Biochemist: This site on gluconokinase from Colwellia mixes greasy helical surface with acidic and basic side chains. How does a small binder cover the one while accommodating the other?

The target sequence is: MIKLTQPSRLRLFIVMGVSGSGKSTLAKKMAEELALTFIDADDFHSEQAKKHMADNKPLTDEMRIPWLTTIIAKLNCLHQQGKSVALAYSGLKSAHRDLFRTLPFYCHFFYLIGDQAVIAKRISQRENHFFSPALLASQFAAMESPLLREQDISSVNSDRPFLLVADEINKLAQLITRKINNA

The starting 64-residue minibinder is: MTEAERRLLVRNAIRTTEHAIRIVQNFRANALADPGATGAFIEEVEQDLRDLHAKLERLEAMLQ

Predicted starting complex, target first:
């Protein structure tokens, strides 16, 4: 008789990409499918940072560090509670991505690659509450593509139907979970 | 199902299989570098890679 057991190491699955790439919806679906805790990094911006972005001004690296520190503190708390996490996060700078790798989780990134024109059209058909198309261009300009040393990033084309993208990343997340359990 | 829809589904399965191969290759590399890794786990990973490559070959043939 074989009983279902928890993985031997907690997982941090990061769905990353620019605003409008679908990261929050995909990370939320992953959390539902795999029984993970869903966290959206955008929920951790200060009111001051939100006002700055509402004025079509991109965040500076100096402004990003306190935001990331808050997210890291939350993730450490969840780890202490025994919770694996699906995180929606923009992931623009490689050095900032490294902060998540210092956590005790088994970390894996799903980088949503999408065409800027397709994403911009998607955003223009909706009200912007937190982010604007002007800030989208700055995110594309600031995005540092995965480095060769970042072997924990799966780059996924997000211009496909949502269910095919979700199926792909969820299957990969399930595979990782199984390998951790058997390792 | 249209031919275009079928080809899209097969191409998606190919991409997923290719990503799975890279993930399992990383687990293999880590296991081979870890003195604590069991021979049973290493054999499981090697068998997974054989199965994934065979699956990839079959999927690619479906597009020919």

Structural biologist: Its first helix lays Ile23 and Phe27 against a hydrophobic patch around the target's Ile176. Its second offers Glu44 and Asp48 to the target's Lys179. These structures and binding effects may be plausible, but all are computed rather than measured.

Biochemist: What does the first round's edit, A20H, do?

Structural biologist: It is expected to hurt badly. The binder's Ala20, in the first helix, only grazes the target's Leu172 and Leu175. With histidine, no reliable binding arrangement emerges, perhaps because a polar ring fits poorly against those leucines.

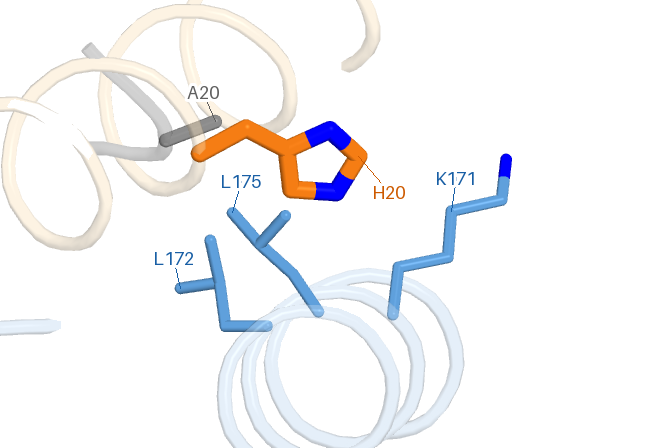
A20H overlaid on the parent pose, with the old side chain gray, the new orange, and target Lys171, Leu172 and Leu175 blue. The close-ups each come from a single predicted structure, whose polar contacts are dashed; some don't hold up in repeat predictions, and the text doesn't count them.

Biochemist: And A20S/F41H?

Structural biologist: The pair is expected to hurt severely. Serine grazes the same leucines. In the second helix, His41 keeps phenylalanine's contact with the target's Ala183 but loses Asn182, while the binder's Glu44 lets go of Lys179 and Asn182. That end apparently loosens, though either edit could be responsible.

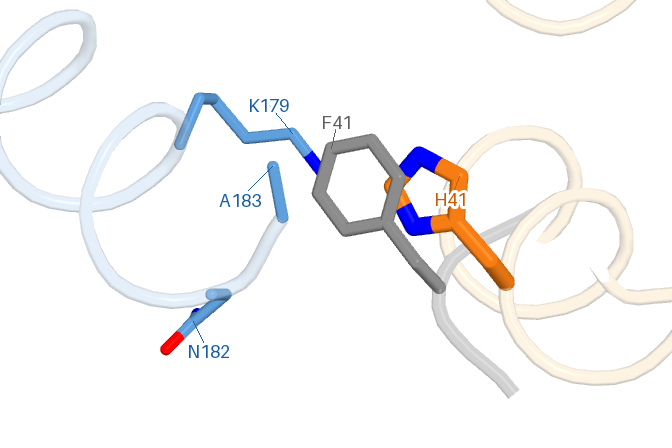
F41H near target Lys179, Asn182 and Ala183.

Biochemist: What about F27P?

Structural biologist: It is expected to hurt greatly. Phe27 nestles among the target's Tyr106, Ile176, Lys179 and Ile180, whereas the variant cannot be placed with confidence. Proline probably both empties that patch and disturbs the helix, since it lacks a backbone NH.

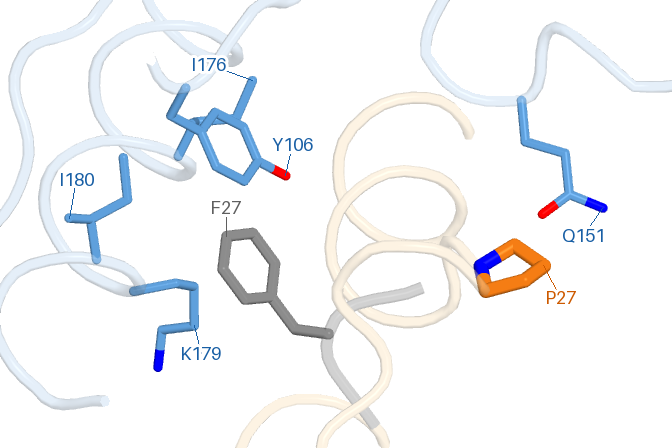
F27P overlaid on the parent pose, with target Tyr106, Ile176, Lys179 and Ile180.

Biochemist: How does N12S/T16I fare?

Structural biologist: It is expected to make little difference. In the first helix, Ser12 loses asparagine's hydrogen bond to the target's Arg160, while Ile16 keeps threonine's contact with Glu168 and adds Lys171. Loss and gain may cancel, or both may be minor. The parent sequence stays.

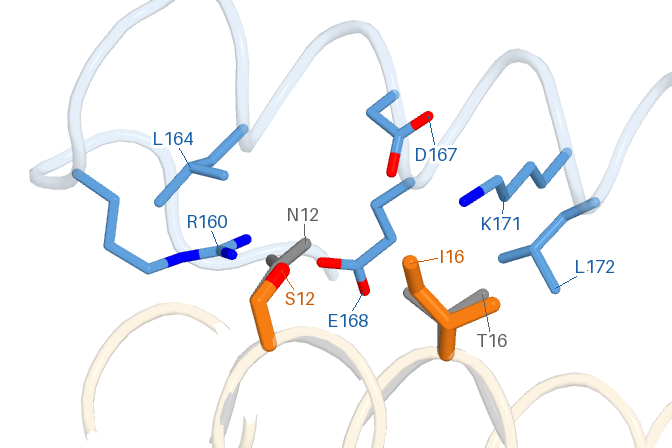
N12S/T16I near target Arg160, Leu164, Glu168 and Lys171.

Biochemist: What happens with R15Y?

Structural biologist: That edit is expected to hurt a great deal. The first helix's Arg15 sits near the target's Arg160, like charge beside like. Tyrosine removes that charge but lies against the target's Ser155, Val156 and Asn157, with the binder docked differently. The ring may favor a poorer overall fit.

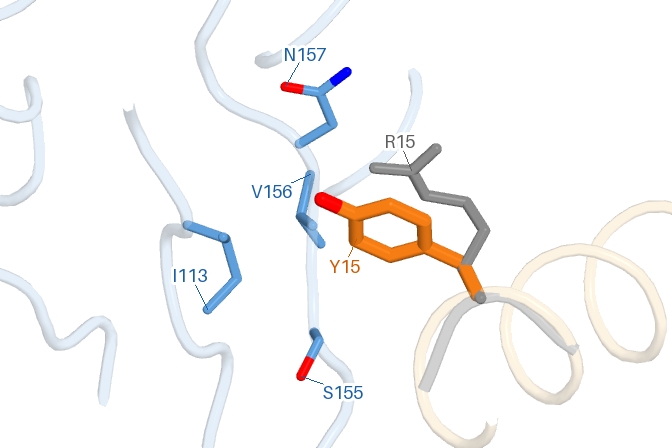
R15Y with the old binder overlaid on the new pose, near target Ser155, Val156 and Asn157.

Biochemist: And H19Y/F41T?

Structural biologist: Together they are expected to hurt sharply. Tyr19, in the first helix, preserves histidine's contact with the target's Leu172 and hydrogen bond to the Ser155 backbone, and adds packing on the Ser154 and Ser155 strand. Thr41 makes no lasting contact, and the binder's Glu44 loses its salt bridge to Lys179. That points toward position 41 without isolating it.

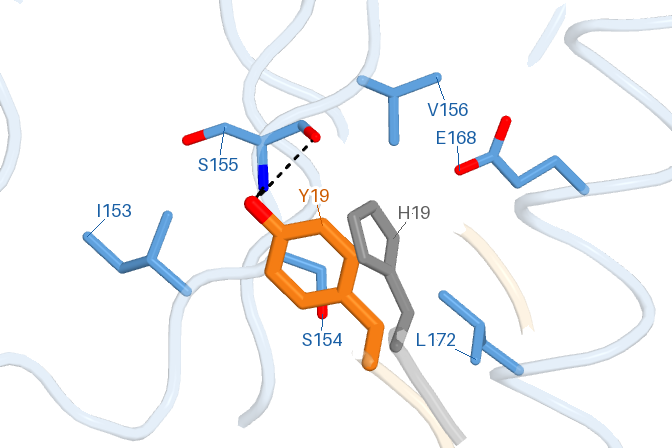
H19Y beside target Ser154, Ser155 and Leu172.

Biochemist: What comes of N26V/V45N?

Structural biologist: This pair is expected to help, and becomes the parent sequence. Val26, in the first helix, gives up asparagine's hydrogen bond to the target's Gln151 backbone. In the second, Asn45 hydrogen-bonds to Lys179, where valine had no steady partner. The binder's Glu44 and Asp48 also gain salt bridges to Arg178. Better pairing with these basic residues may explain the gain, but neither edit appears alone.

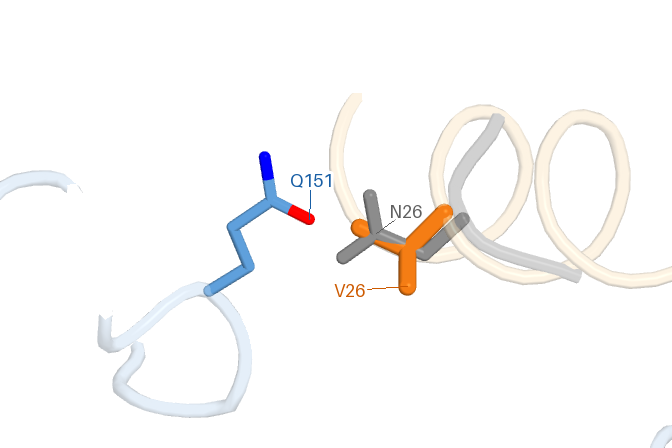
N26V beside target Gln151.

Biochemist: Where does L8G/D48L lead?

Structural biologist: It is expected to hurt heavily, and leaves no dependable docking. The binder's Leu8 rested on the target's Leu164, and Asp48 paired with Arg178 and Lys179. Glycine removes a hydrophobic side chain and tends to weaken helices, while leucine cannot form salt bridges. Either could matter.

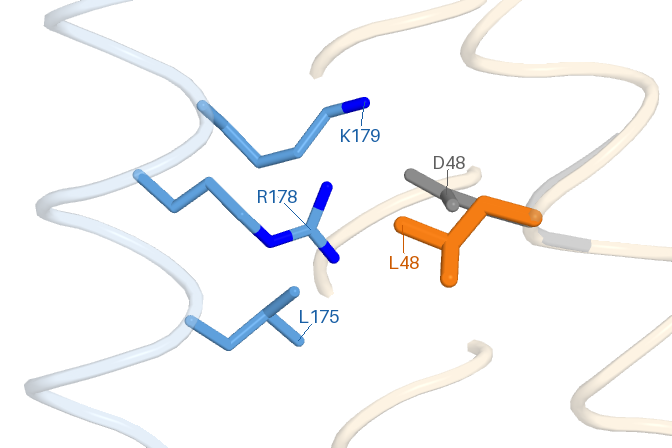
D48L overlaid on the parent pose, with target Leu175, Arg178 and Lys179.

Biochemist: And F27Q/F41D?

Structural biologist: These are expected to hurt drastically, again without a trustworthy bound position. Phe27 covered the patch around the target's Ile176, and Phe41 lay against Lys179, Asn182 and Ala183. Polar replacements presumably cover those surfaces poorly, though their separate costs are unknown.

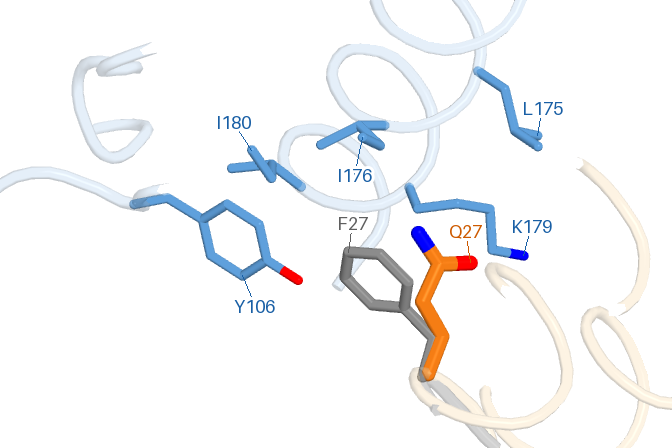
F27Q overlaid on the parent pose, with target Tyr106, Ile176, Lys179 and Ile180.

Biochemist: What does R15S do?

Structural biologist: It is expected to help, and joins the parent sequence. Arginine lay against the target's Glu168 but close to Arg160. Serine removes the like charge and hydrogen-bonds to Glu168, as does the binder's Thr16 backbone now. His19 gains contact with the target's Val156, and Val24 with Lys179, although the Arg178 salt bridges go. Since tyrosine also removed the charge, serine's small size and hydrogen bond probably matter too.

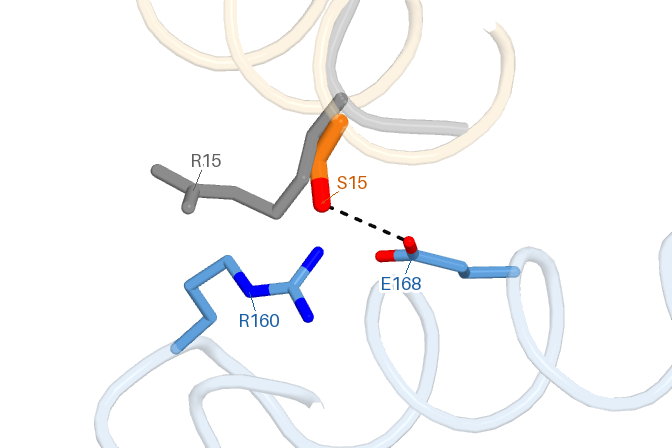
R15S between target Arg160 and Glu168.

Biochemist: And N12S by itself?

Structural biologist: It is expected to be neutral, and is not kept. Asn12 hydrogen-bonds to the target's Arg160 and the Leu164 backbone, and also leans on Leu164. Serine retains only the Arg160 bond, so the rest seems dispensable.

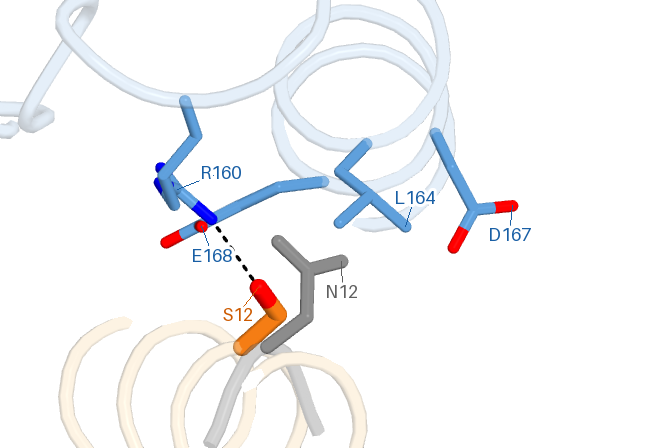
N12S near target Arg160 and Leu164.

Biochemist: How about F27M?

Structural biologist: Predicted binding hardly changes, so the parent sequence stands. Methionine still reaches the target's Ile176 and Lys179, but not Tyr106 or Ile180. The binder's Ile23 and Val24 leave Leu175, while Thr16 trades its Glu168 hydrogen bond for contact with Leu172. A sizeable hydrophobic side chain seems sufficient here, even without a ring.

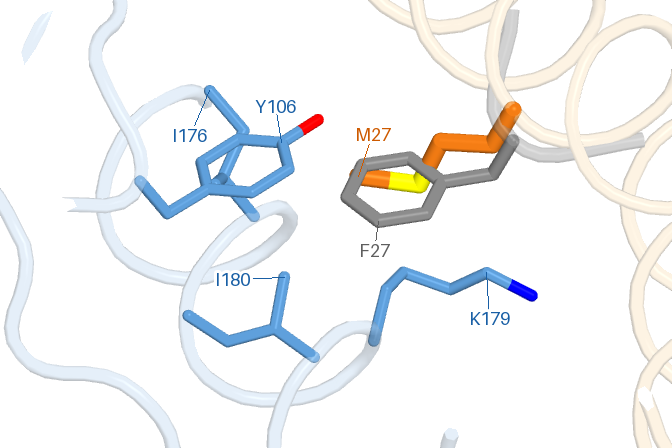
F27M among target Tyr106, Ile176, Lys179 and Ile180.

Biochemist: What is the effect of F41Y?

Structural biologist: It is expected neither to help nor to hurt, and is left out. Tyrosine keeps the ring against the target's Lys179, Asn182 and Ala183, and hydrogen-bonds to the Lys179 backbone. The binder's Asp48 regains Arg178, while Val24 loses Lys179. The new bond may merely replace one to water.

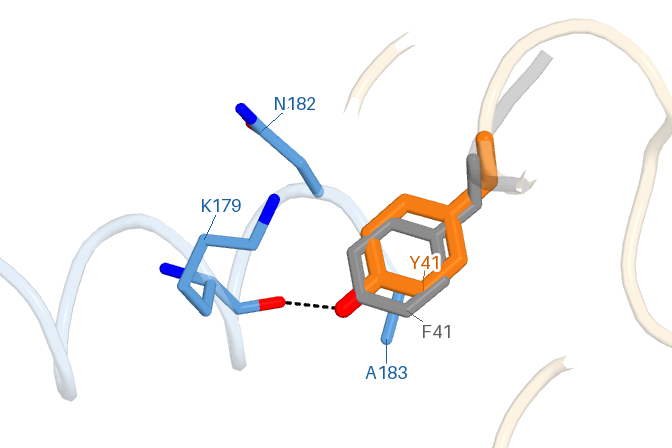
F41Y against target Lys179, Asn182 and Ala183.

Biochemist: And A20F/V24Q?

Structural biologist: The combination is expected to hurt considerably. Phe20 presses against the target's Lys171, Leu172 and Leu175, and Gln24 swaps valine's packing with Leu175 and Lys179 for a hydrogen bond to Lys179. Meanwhile the binder's Ile23 loses His108, Phe27 loses Tyr106, and Phe41 loses Lys179. The added bulk may wedge the helix away, though neither edit is isolated.

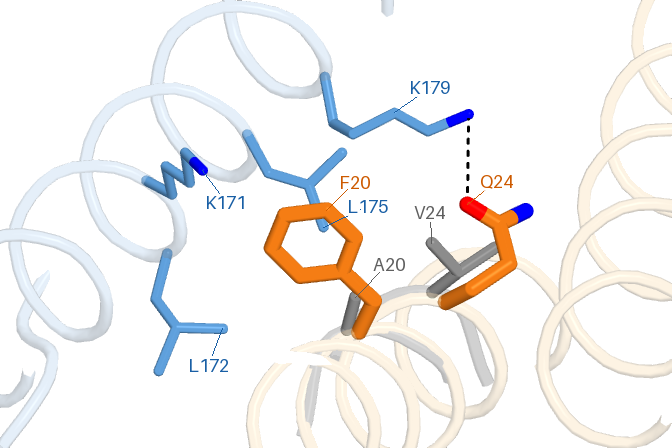
A20F/V24Q facing target Lys171, Leu172, Leu175 and Lys179.

Biochemist: What about A20V/F41M?

Structural biologist: It is expected to hurt, though more moderately. Val20 sits more firmly than alanine on the target's Leu172 and Leu175, but Met41 retains only Ala183. The binder's Asn12 loses its Leu164 backbone bond, His19 loses Val156, and Val24 loses Lys179. Crowding at 20, the missing ring at 41, or both could be responsible.

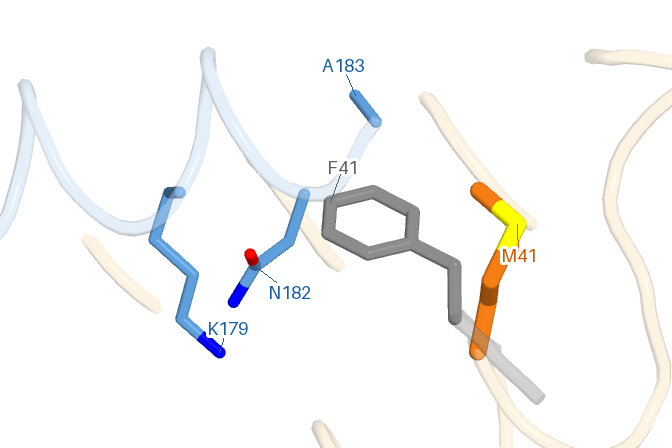
F41M near target Lys179, Asn182 and Ala183.

Biochemist: Which design comes out best?

Structural biologist: The one carrying R15S/N26V/V45N. It is predicted to bind far better than the start, with a confidently modelled interface.

Its sequence is: MTEAERRLLVRNAISTTEHAIRIVQVFRANALADPGATGAFIEENEQDLRDLHAKLERLEAMLQ

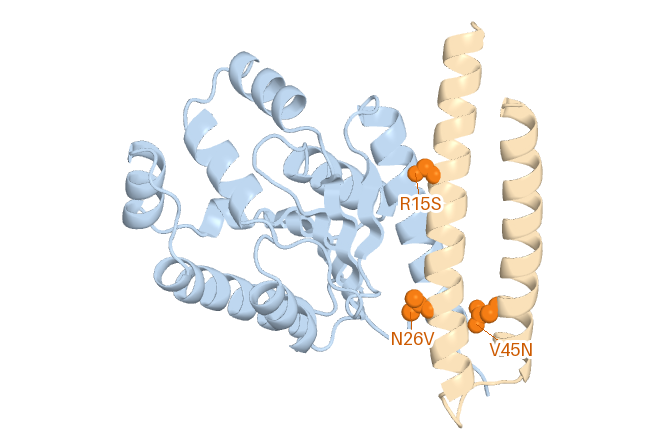
The final complex, with the target pale blue, the binder pale orange, and side chains differing from the start as orange spheres.

Biochemist: So what does this target want from a binder?

Structural biologist: The predictions favor a hydrophobic center, with the binder's Ile23, Val24 and Phe27 covering the surface around the target's Leu175 and Ile176. Methionine can serve at 27. The binder's Leu8 and Leu9 cover Leu164 at one end, and phenylalanine or tyrosine at 41 covers Asn182 and Ala183 at the other.

Around these, they favor matched polar groups on the binder: a small serine at 15 for the target's Glu168, His19 for the Ser155 backbone, and Glu44, Asn45 and Asp48 around Lys179. Position 12 accepts asparagine or serine.

They disfavor arginine or tyrosine at 15, proline at 27 and histidine at 20. Alanine looks safest at 20, as does a six-membered ring at 41, although much of that evidence comes from paired edits.